Interviewer: The starting design is a nanobody (VHH) against a PilZ domain protein from Planctomycetota.

The target sequence: MPLTLGPQAQHEGREHPRIPLPAMYTLLRLRKLDAPHFDRTGHIYDISMSGIRFELDFPLEPGEQVEVKIMLPGSSQLTFSASGTIIRMHTDDECGPVRMGLAFNEFGSINERIKLQQYINYRGFLPEDAPSRAA

The starting nanobody: EVQLVESGGGVVQPGGSLRLSCAASGSTVKNNVMAWYRQAPGKQRELVALINSFGFKLSADSVKGRFTISRVNAKDTVYLQMNSLRPEDTALYYCYMSRRLGFSRKQYWGQGTLVTVSS

Backbone model:
Amino acid sequence: MPLTLGPQAQHEGREHPRIPLPAMYTLLRLRKLDAPHFDRTGHIYDISMSGIRFELDFPLEPGEQVEVKIMLPGSSQLTFSASGTIIRMHTDDECGPVRMGLAFNEFGSINERIKLQQYINYRGFLPEDAPSRAA
Amino acid sequence: EVQLVESGGGVVQPGGSLRLSCAASGSTVKNNVMAWYRQAPGKQRELVALINSFGFKLSADSVKGRFTISRVNAKDTVYLQMNSLRPEDTALYYCYMSRRLGFSRKQYWGQGTLVTVSS
């Protein structure tokens, strides 16, 4: 099934530009809200203020409520937490971990939300060689 | 204690409209994650529509364009406007809240309100 959930805004990402990320230098930790521990790990392929596209070892069903801890590479490494809703995304890549989408519900703090907006506005201000210490 | 009480379910003909209400007590609806889920007999519970803490709305593709979630903070109430109803929308509809309490998140569910779409 293709993407089963969509944002309220029907601007094709104009209000929430989506930037690509060097997935190997990202880290995502995830738990289902009904589980006590962050027992899933993945990598992030792109991000906007509304959500992420990411990979996960074991897929989750669309509509699952989760919490994530995210680390993004850059000249100033960004770490933040958020809650979100799993959306299923079809992928043209049949190899490797299942690719999924997450729509953000709430950020861990207003400061983290502001920092993510700045990160996206400046495209992470990344050099072409993302920091290896992010791994 | 947070309680969510749904109302507005009933029997309606195909193509009709219905508005579900979810009244929250023990918590506000402002800045919380609010959603409607539904479960038809023999089926998995599915997300229908969600409004997040900063006002962003999601809806399932199966109801996109027909169902709209909204909230009225002053009444601590969330609504699901259901238009162009189809027999496959027949289900028990649950109100959901996710709320941050310090360092943890709590989830709350209503008891559900039944919607039956039949001719």

Numbering runs sequentially along each chain, not by an antibody scheme. How does the design sit?

Designer: Its CDR2 backbone hydrogen-bonds to the target's G6, Q8, F104 and N105. In CDR3, R100 and R105 form salt bridges with target E106, while framework Y37 hydrogen-bonds to target G63 and Q65. All structures and binding outcomes here come from computation, not measurement.

Interviewer: Take the nanobody edits N52→T, Y96→N and S98→K. N52 bonds to the target's F104 backbone and rests against its N105, Y96 contacts its Q65, and S98 grazes its L33. Should I expect a boost in binding?

Designer: No, expect a steep decline. No reliable pose emerges. Shortening N52 and Y96 may remove useful contacts, but no single edit can be blamed. The starting design remains the parent, meaning the best so far.

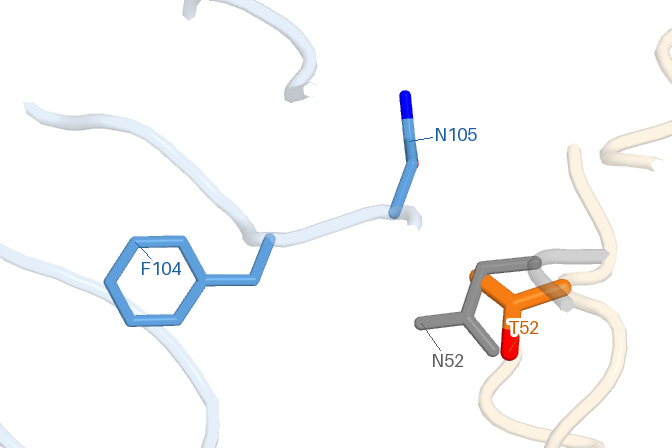
N52→T laid onto the parent's pose near target F104 and N105, with the old side chain gray, the new one orange and the target blue. The close-ups each come from a single predicted structure, whose polar contacts are dashed; the description keeps to bonds found in a majority of the models.

Interviewer: F56 lies against target P7, and Q107 against target L33. If I introduce F56→Y and Q107→H, does binding go down?

Designer: Yes, it is predicted to drop sharply. Y56 moves to the target's Q8, A9 and E12, hydrogen-bonding to E12, and H107 shifts to its D34. Nanobody R105 gains a salt bridge with target E67, while nanobody D61 leaves target T4. These contacts don't explain so large a fall.

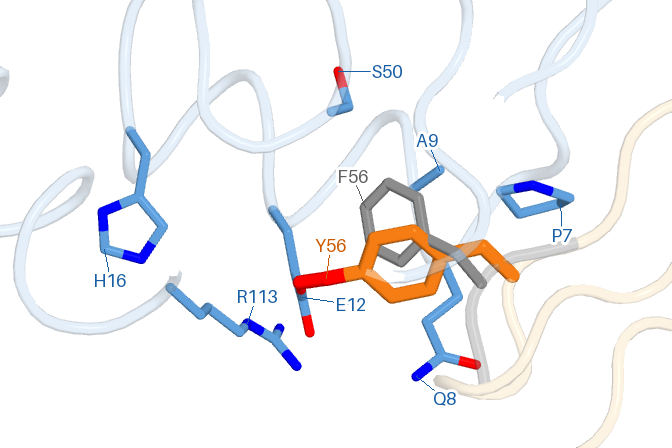
F56→Y with target P7, Q8, A9 and E12.

Interviewer: Now pair F56→Y, again changing the ring against target P7, with R99→V, where the arginine has no lasting contact. Stronger or weaker candidate?

Designer: Neither; it seems equivalent in the prediction, so the parent stays. Y56 now meets target E12 and H16, and V99 makes no stable contact. Tyrosine can apparently be tolerated at 56, which casts suspicion on Q107→H in the previous variant without proving it responsible.

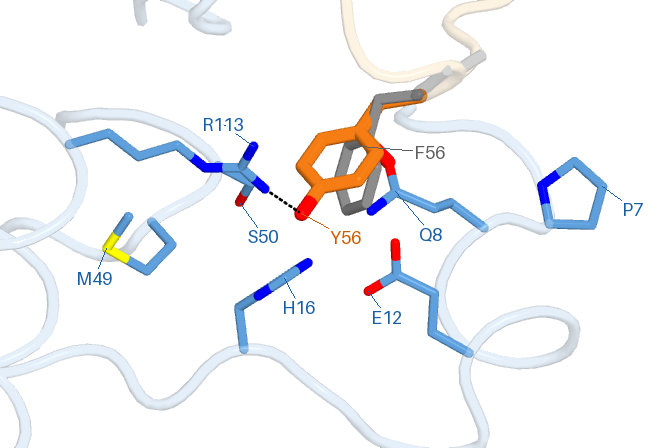
F56→Y with target P7, E12 and H16.

Interviewer: N31 brushes target E106, L58 nestles against target G6, T85 and A103, and S59 makes a backbone bond with that G6. Tell me plainly whether N31→S, L58→D and S59→L help or harm.

Designer: They harm predicted binding badly, leaving no trustworthy pose. Aspartate at 58 would press a charge against a largely nonpolar patch, a plausible cause, though the other edits may contribute.

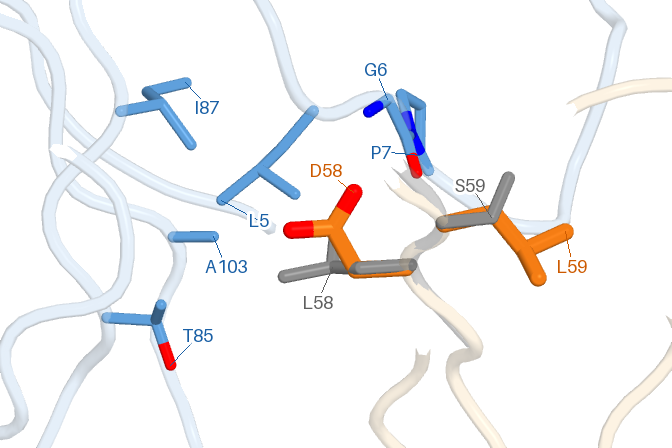
L58→D and S59→L laid onto the parent's pose near target G6, T85 and A103.

Interviewer: Consider G55→L, S59→G and R100→G. G55 has no regular partner, S59 bonds to target G6, and R100 engages the target's E106 and G108 backbone. Does the association become less stable?

Designer: Yes, the modelled association is less stable. The pose shifts: G59 bonds to the target's T4 backbone, L55 finds no partner, and G100 has only a backbone bond to target E106. Nanobody L101 picks up target S81, A82 and S83, but the framework loses target G63. Giving up the salt bridge probably contributes.

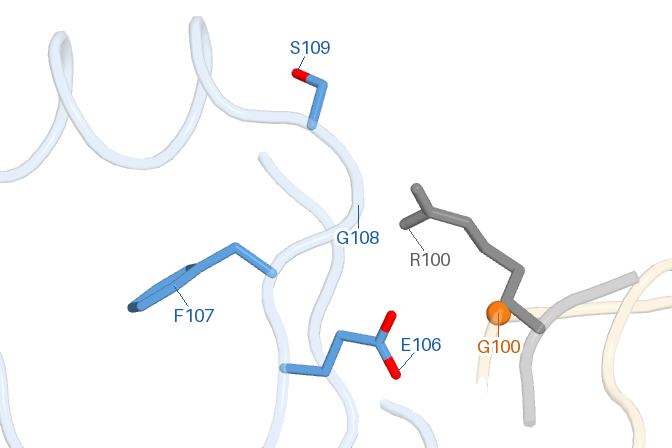
R100→G with target E106, F107 and G108.

Interviewer: S53 bonds to the target's N105 backbone, F54 leans on its F107 and R113, and L58 covers its G6, T85 and A103. Is the variant with S53→T, F54→L and L58→F going to bind worse?

Designer: Yes, worse, as predicted. T53 and L54 keep their predecessors' partners, but F58 turns to target H11 and I87, and the pose moves. The ring may be too bulky for the spot leucine occupies.

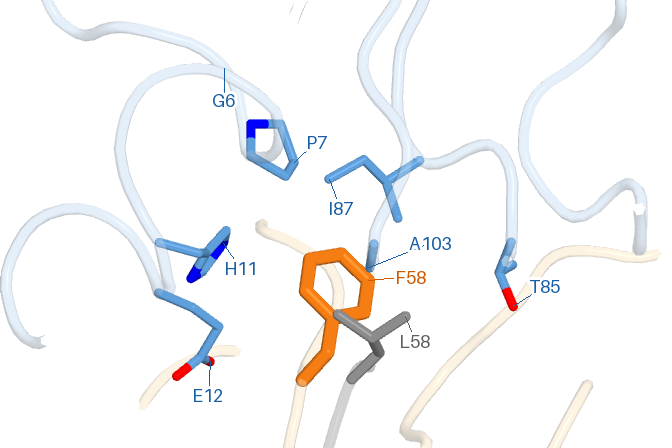
L58→F with target H11, T85, I87 and A103.

Interviewer: V33 touches target N105, L58 has that same patch, and R105 lies on target L33 and S83 while pairing with target E106. Should I expect V33→A, L58→I and R105→F to boost binding?

Designer: Yes, a boost is likely, and this becomes the parent. A33 keeps target N105, and I58 keeps target T85 and A103. F105 gives up the salt bridge but spreads across the target's L33, E67, A82, S83 and E106, while nanobody R100 adds a backbone bond to E106. A flat ring may cover this surface better than a flexible arginine, though the edits share the credit.

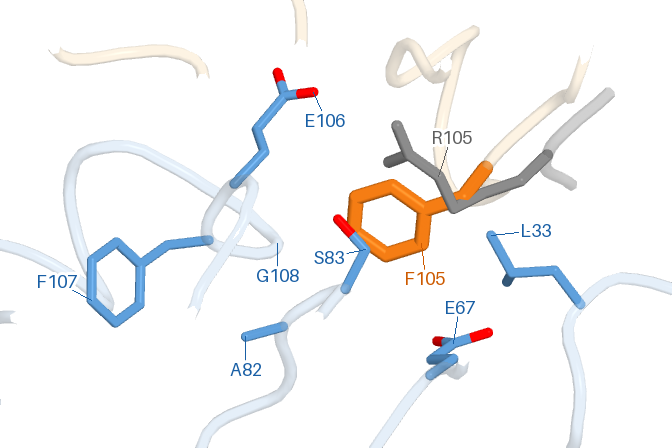
R105→F with target L33, E67, A82, S83 and E106.

Interviewer: In this parent, F56 touches target S50, Y96 touches target Q65, and F105 covers the patch around target S83. If I introduce F56→I, Y96→I and F105→L, does binding go down?

Designer: Yes, it is expected to plummet, and the pose becomes uncertain. Each edit trades an aromatic ring for a smaller branched chain, so lost surface coverage is a reasonable guess.

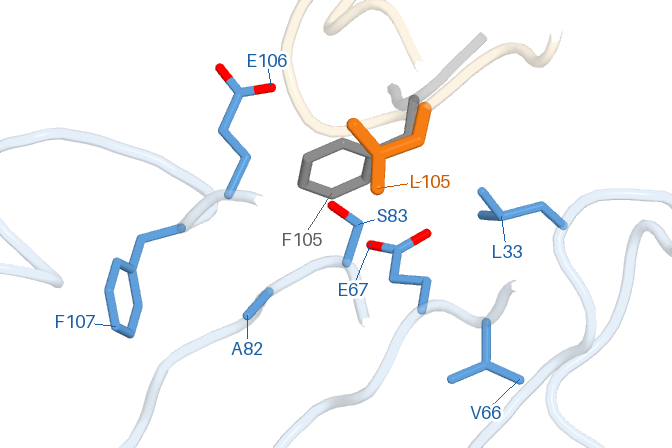
F105→L laid onto the parent's pose near target L33, E67, S83 and E106.

Interviewer: What about S53→R and F105→Y? Serine sits by the target's N105 backbone and E106, and phenylalanine on its L33 and S83 patch. Stronger or weaker?

Designer: Much weaker, it seems, with no dependable placement predicted. Arginine could crowd the close backbone pairing, or tyrosine's hydroxyl could fit poorly. This variant cannot separate the two.

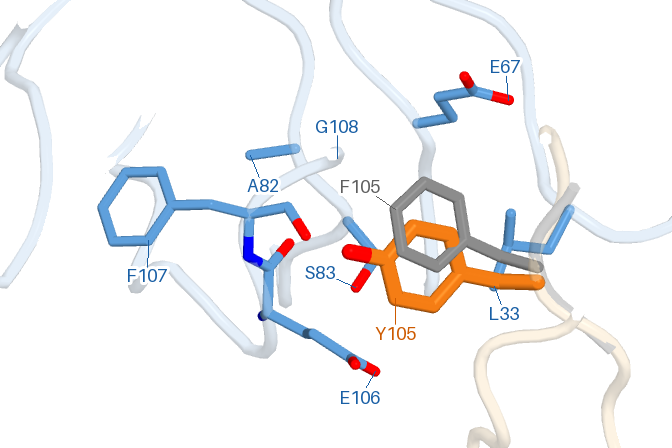
F105→Y laid onto the parent's pose near target L33, A82, S83 and E106.

Interviewer: L50 skims target Q65, T85 and N105, S98 skims target L33, S83 and E106, and R99 just reaches that E106. Plainly, do L50→I, S98→N and R99→K help or harm?

Designer: They harm predicted binding greatly. N98 hydrogen-bonds to target S83, I50 stays marginal, and K99 has no lasting contact. Elsewhere, nanobody S53 gains a bond to target E106, but R100 loses its backbone bond there and I58 leaves target T85. Such modest changes don't account for the size of the loss.

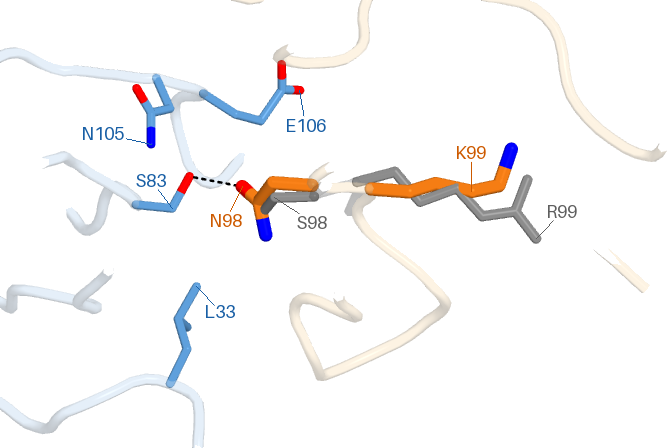
S98→N and R99→K with target L33, S83, N105 and E106.

Interviewer: N52 holds the target's F104 backbone, Y96 meets its Q65, and F105 covers its S83 patch. Do N52→D, Y96→N and F105→I make the association less stable?

Designer: Yes, far less stable in the model, which settles on no clear pose. Aspartate cannot donate a side-chain hydrogen bond as asparagine can, and both rings are gone. Any of these could matter.

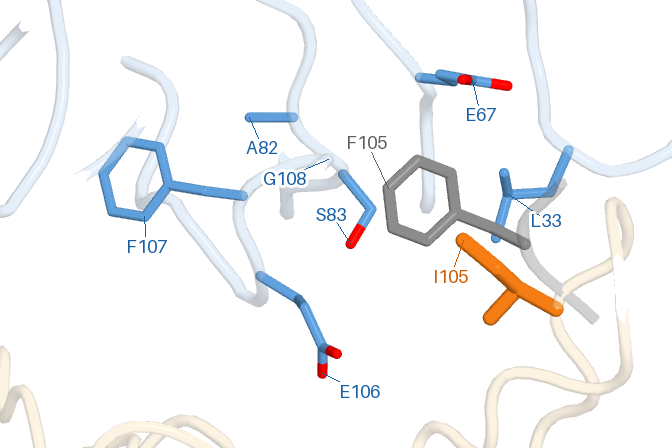
F105→I with target L33, E67, S83 and E106.

Interviewer: Try N52→Q, S59→W and Y96→T. N52 and Y96 have those same partners, and S59 now only brushes target L3. Is this variant going to bind worse?

Designer: Yes, far worse by prediction, without a convincing pose. Glutamine keeps the amide but may overreach the target's F104 backbone. However, every variant changing N52 also changes Y96, so their effects stay entangled.

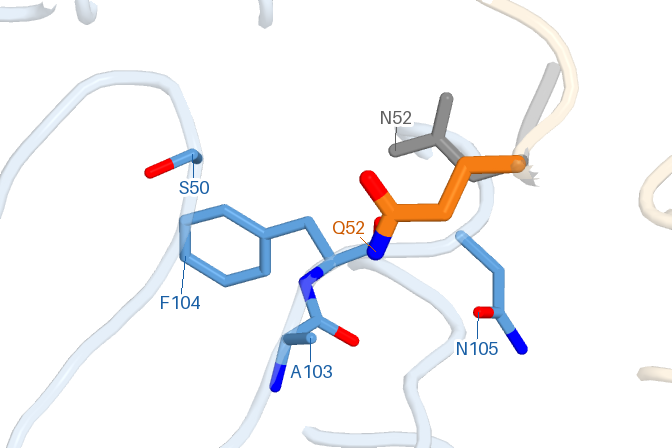
N52→Q laid onto the parent's pose near target F104 and N105.

Interviewer: F54 rests on target F107 and R113, and F56 on target S50. R100 pairs with target E106 and bonds to the target backbone at F107 and G108. Should I expect a boost from F54→D, F56→H and R100→H?

Designer: No, expect a severe decline, with no credible pose. Aspartate is a poor partner for the target's F107 ring, and histidine lacks arginine's reach and dependable charge, so several contacts may fail together.

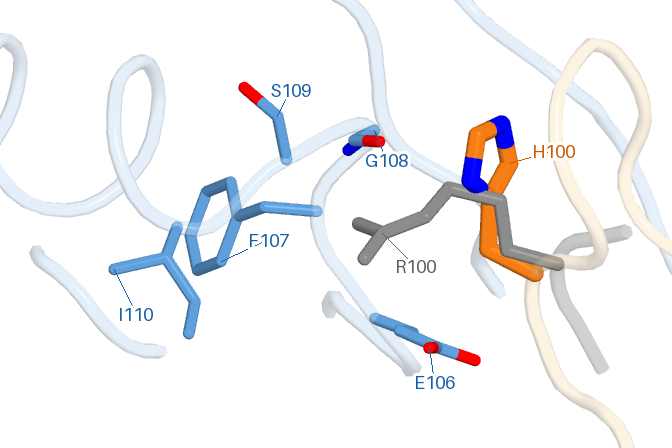
R100→H with target E106, F107 and G108.

Interviewer: If I introduce L50→N and R100→Q, replacing a leucine that lightly touches target Q65, T85 and N105 and the arginine paired with target E106, does binding go down?

Designer: Yes, predicted binding falls heavily and the pose is unresolved. Glutamine cannot form the salt bridge. Yet the variant with glycine at 100, made from the earlier parent, does find a pose, so L50→N may share the blame.

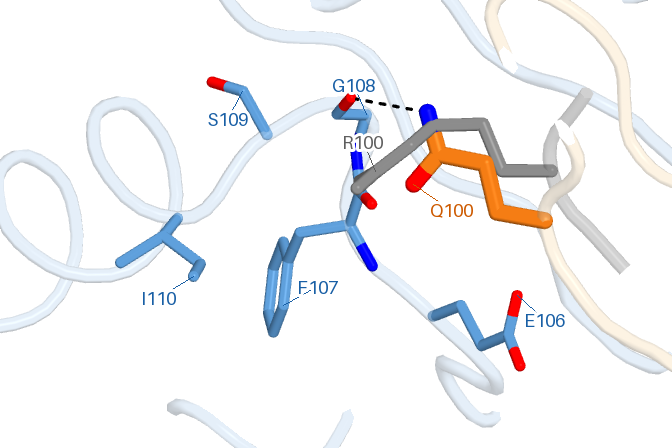
R100→Q with target E106, F107 and G108.

Interviewer: S53 bonds to the target's N105 backbone and touches its E106, while S98 only grazes its L33, S83 and E106. Would S53→A with S98→Q be a stronger or a weaker candidate?

Designer: Stronger, the prediction suggests, and it becomes the parent. A53 loses the hydroxyl's bond but keeps the backbone pairing. Q98 lies against target L33 and N105 and hydrogen-bonds to target Q65, S83 and N105. Glutamine seems to have the reach to link these polar groups, where asparagine bonds only to S83, although neither edit is tested alone.

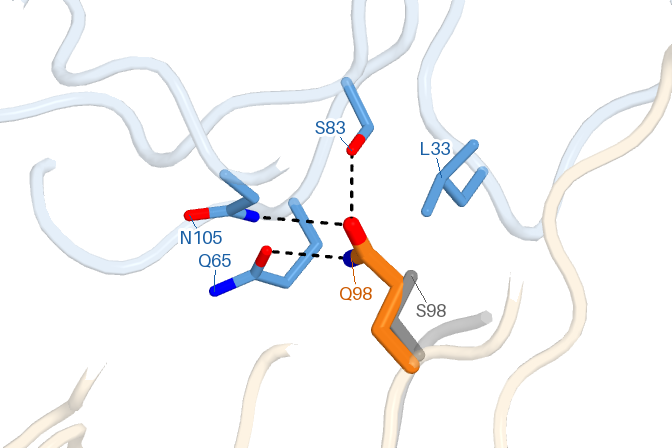
S98→Q with target L33, Q65, S83 and N105.

Interviewer: A33 touches target N105, I58 sits on target T85 and A103, and F105 covers the target's S83 patch. Do A33→K, I58→Q and F105→L help or harm?

Designer: They harm predicted binding severely, and no firm pose remains. Lysine may not fit at 33, glutamine brings polarity to a nonpolar contact, and leucine probably covers less than the ring.

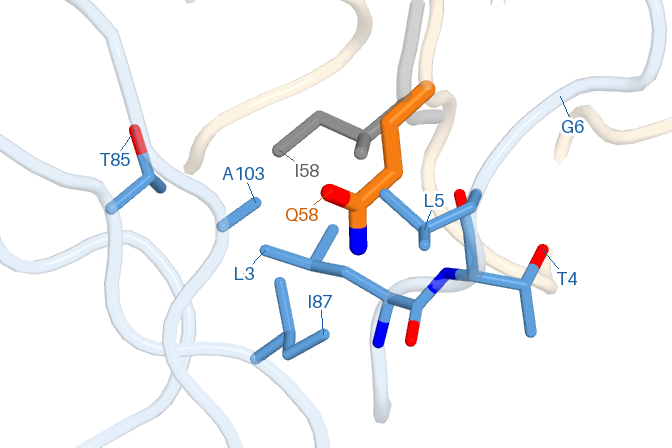
I58→Q laid onto the parent's pose near target T85, I87 and A103.

Interviewer: K57 lightly touches target Q8 and A9, and S104 has no regular contact. Do K57→I and S104→G make the association less stable?

Designer: No, predicted stability is about the same, so the parent stays. Neither new residue holds a contact, suggesting these side chains contribute little.

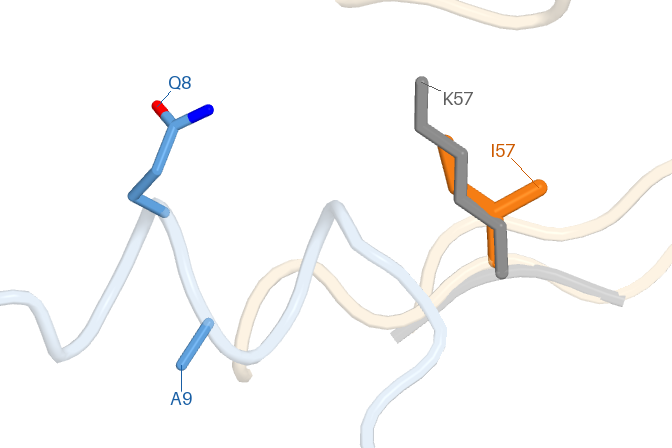
K57→I with target Q8 and A9.

Interviewer: Which design comes out best overall?

Designer: The one carrying V33→A, S53→A, L58→I, S98→Q and R105→F. It is predicted to bind better than the start, with a confidently modelled interface.

Its sequence: EVQLVESGGGVVQPGGSLRLSCAASGSTVKNNAMAWYRQAPGKQRELVALINAFGFKISADSVKGRFTISRVNAKDTVYLQMNSLRPEDTALYYCYMQRRLGFSFKQYWGQGTLVTVSS

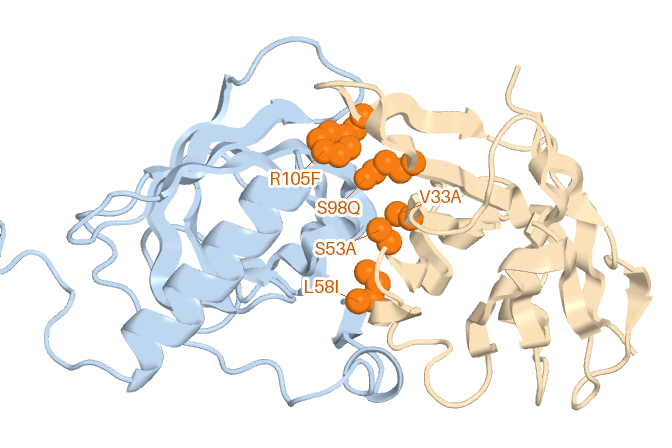
The final complex, target pale blue and nanobody pale orange, with side chains that differ from the start as orange spheres.

Interviewer: So what does this target want from a binder?

Designer: The predictions favor a close fit along the target's strand at F104, N105 and E106, using the nanobody's N52 amide and small side chains at 33 and 53. They favor nanobody R100 for the charge of target E106, and Q98 to link target Q65, S83 and N105.

Around that polar center, they favor nanobody F105 over target L33, A82 and S83, F54 against target F107 and R113, and a branched hydrophobic residue at 58 on target T85 and A103. Nanobody Y37 and Y96 flank target Q65, while positions 57, 99 and 104 look more forgiving.

They disfavor polar or bulky residues at nanobody position 58, long charged ones at 33 or 53, and replacing N52, Y96, R100 or F105. Since every variant combines edits, each preference for a single position remains an inference.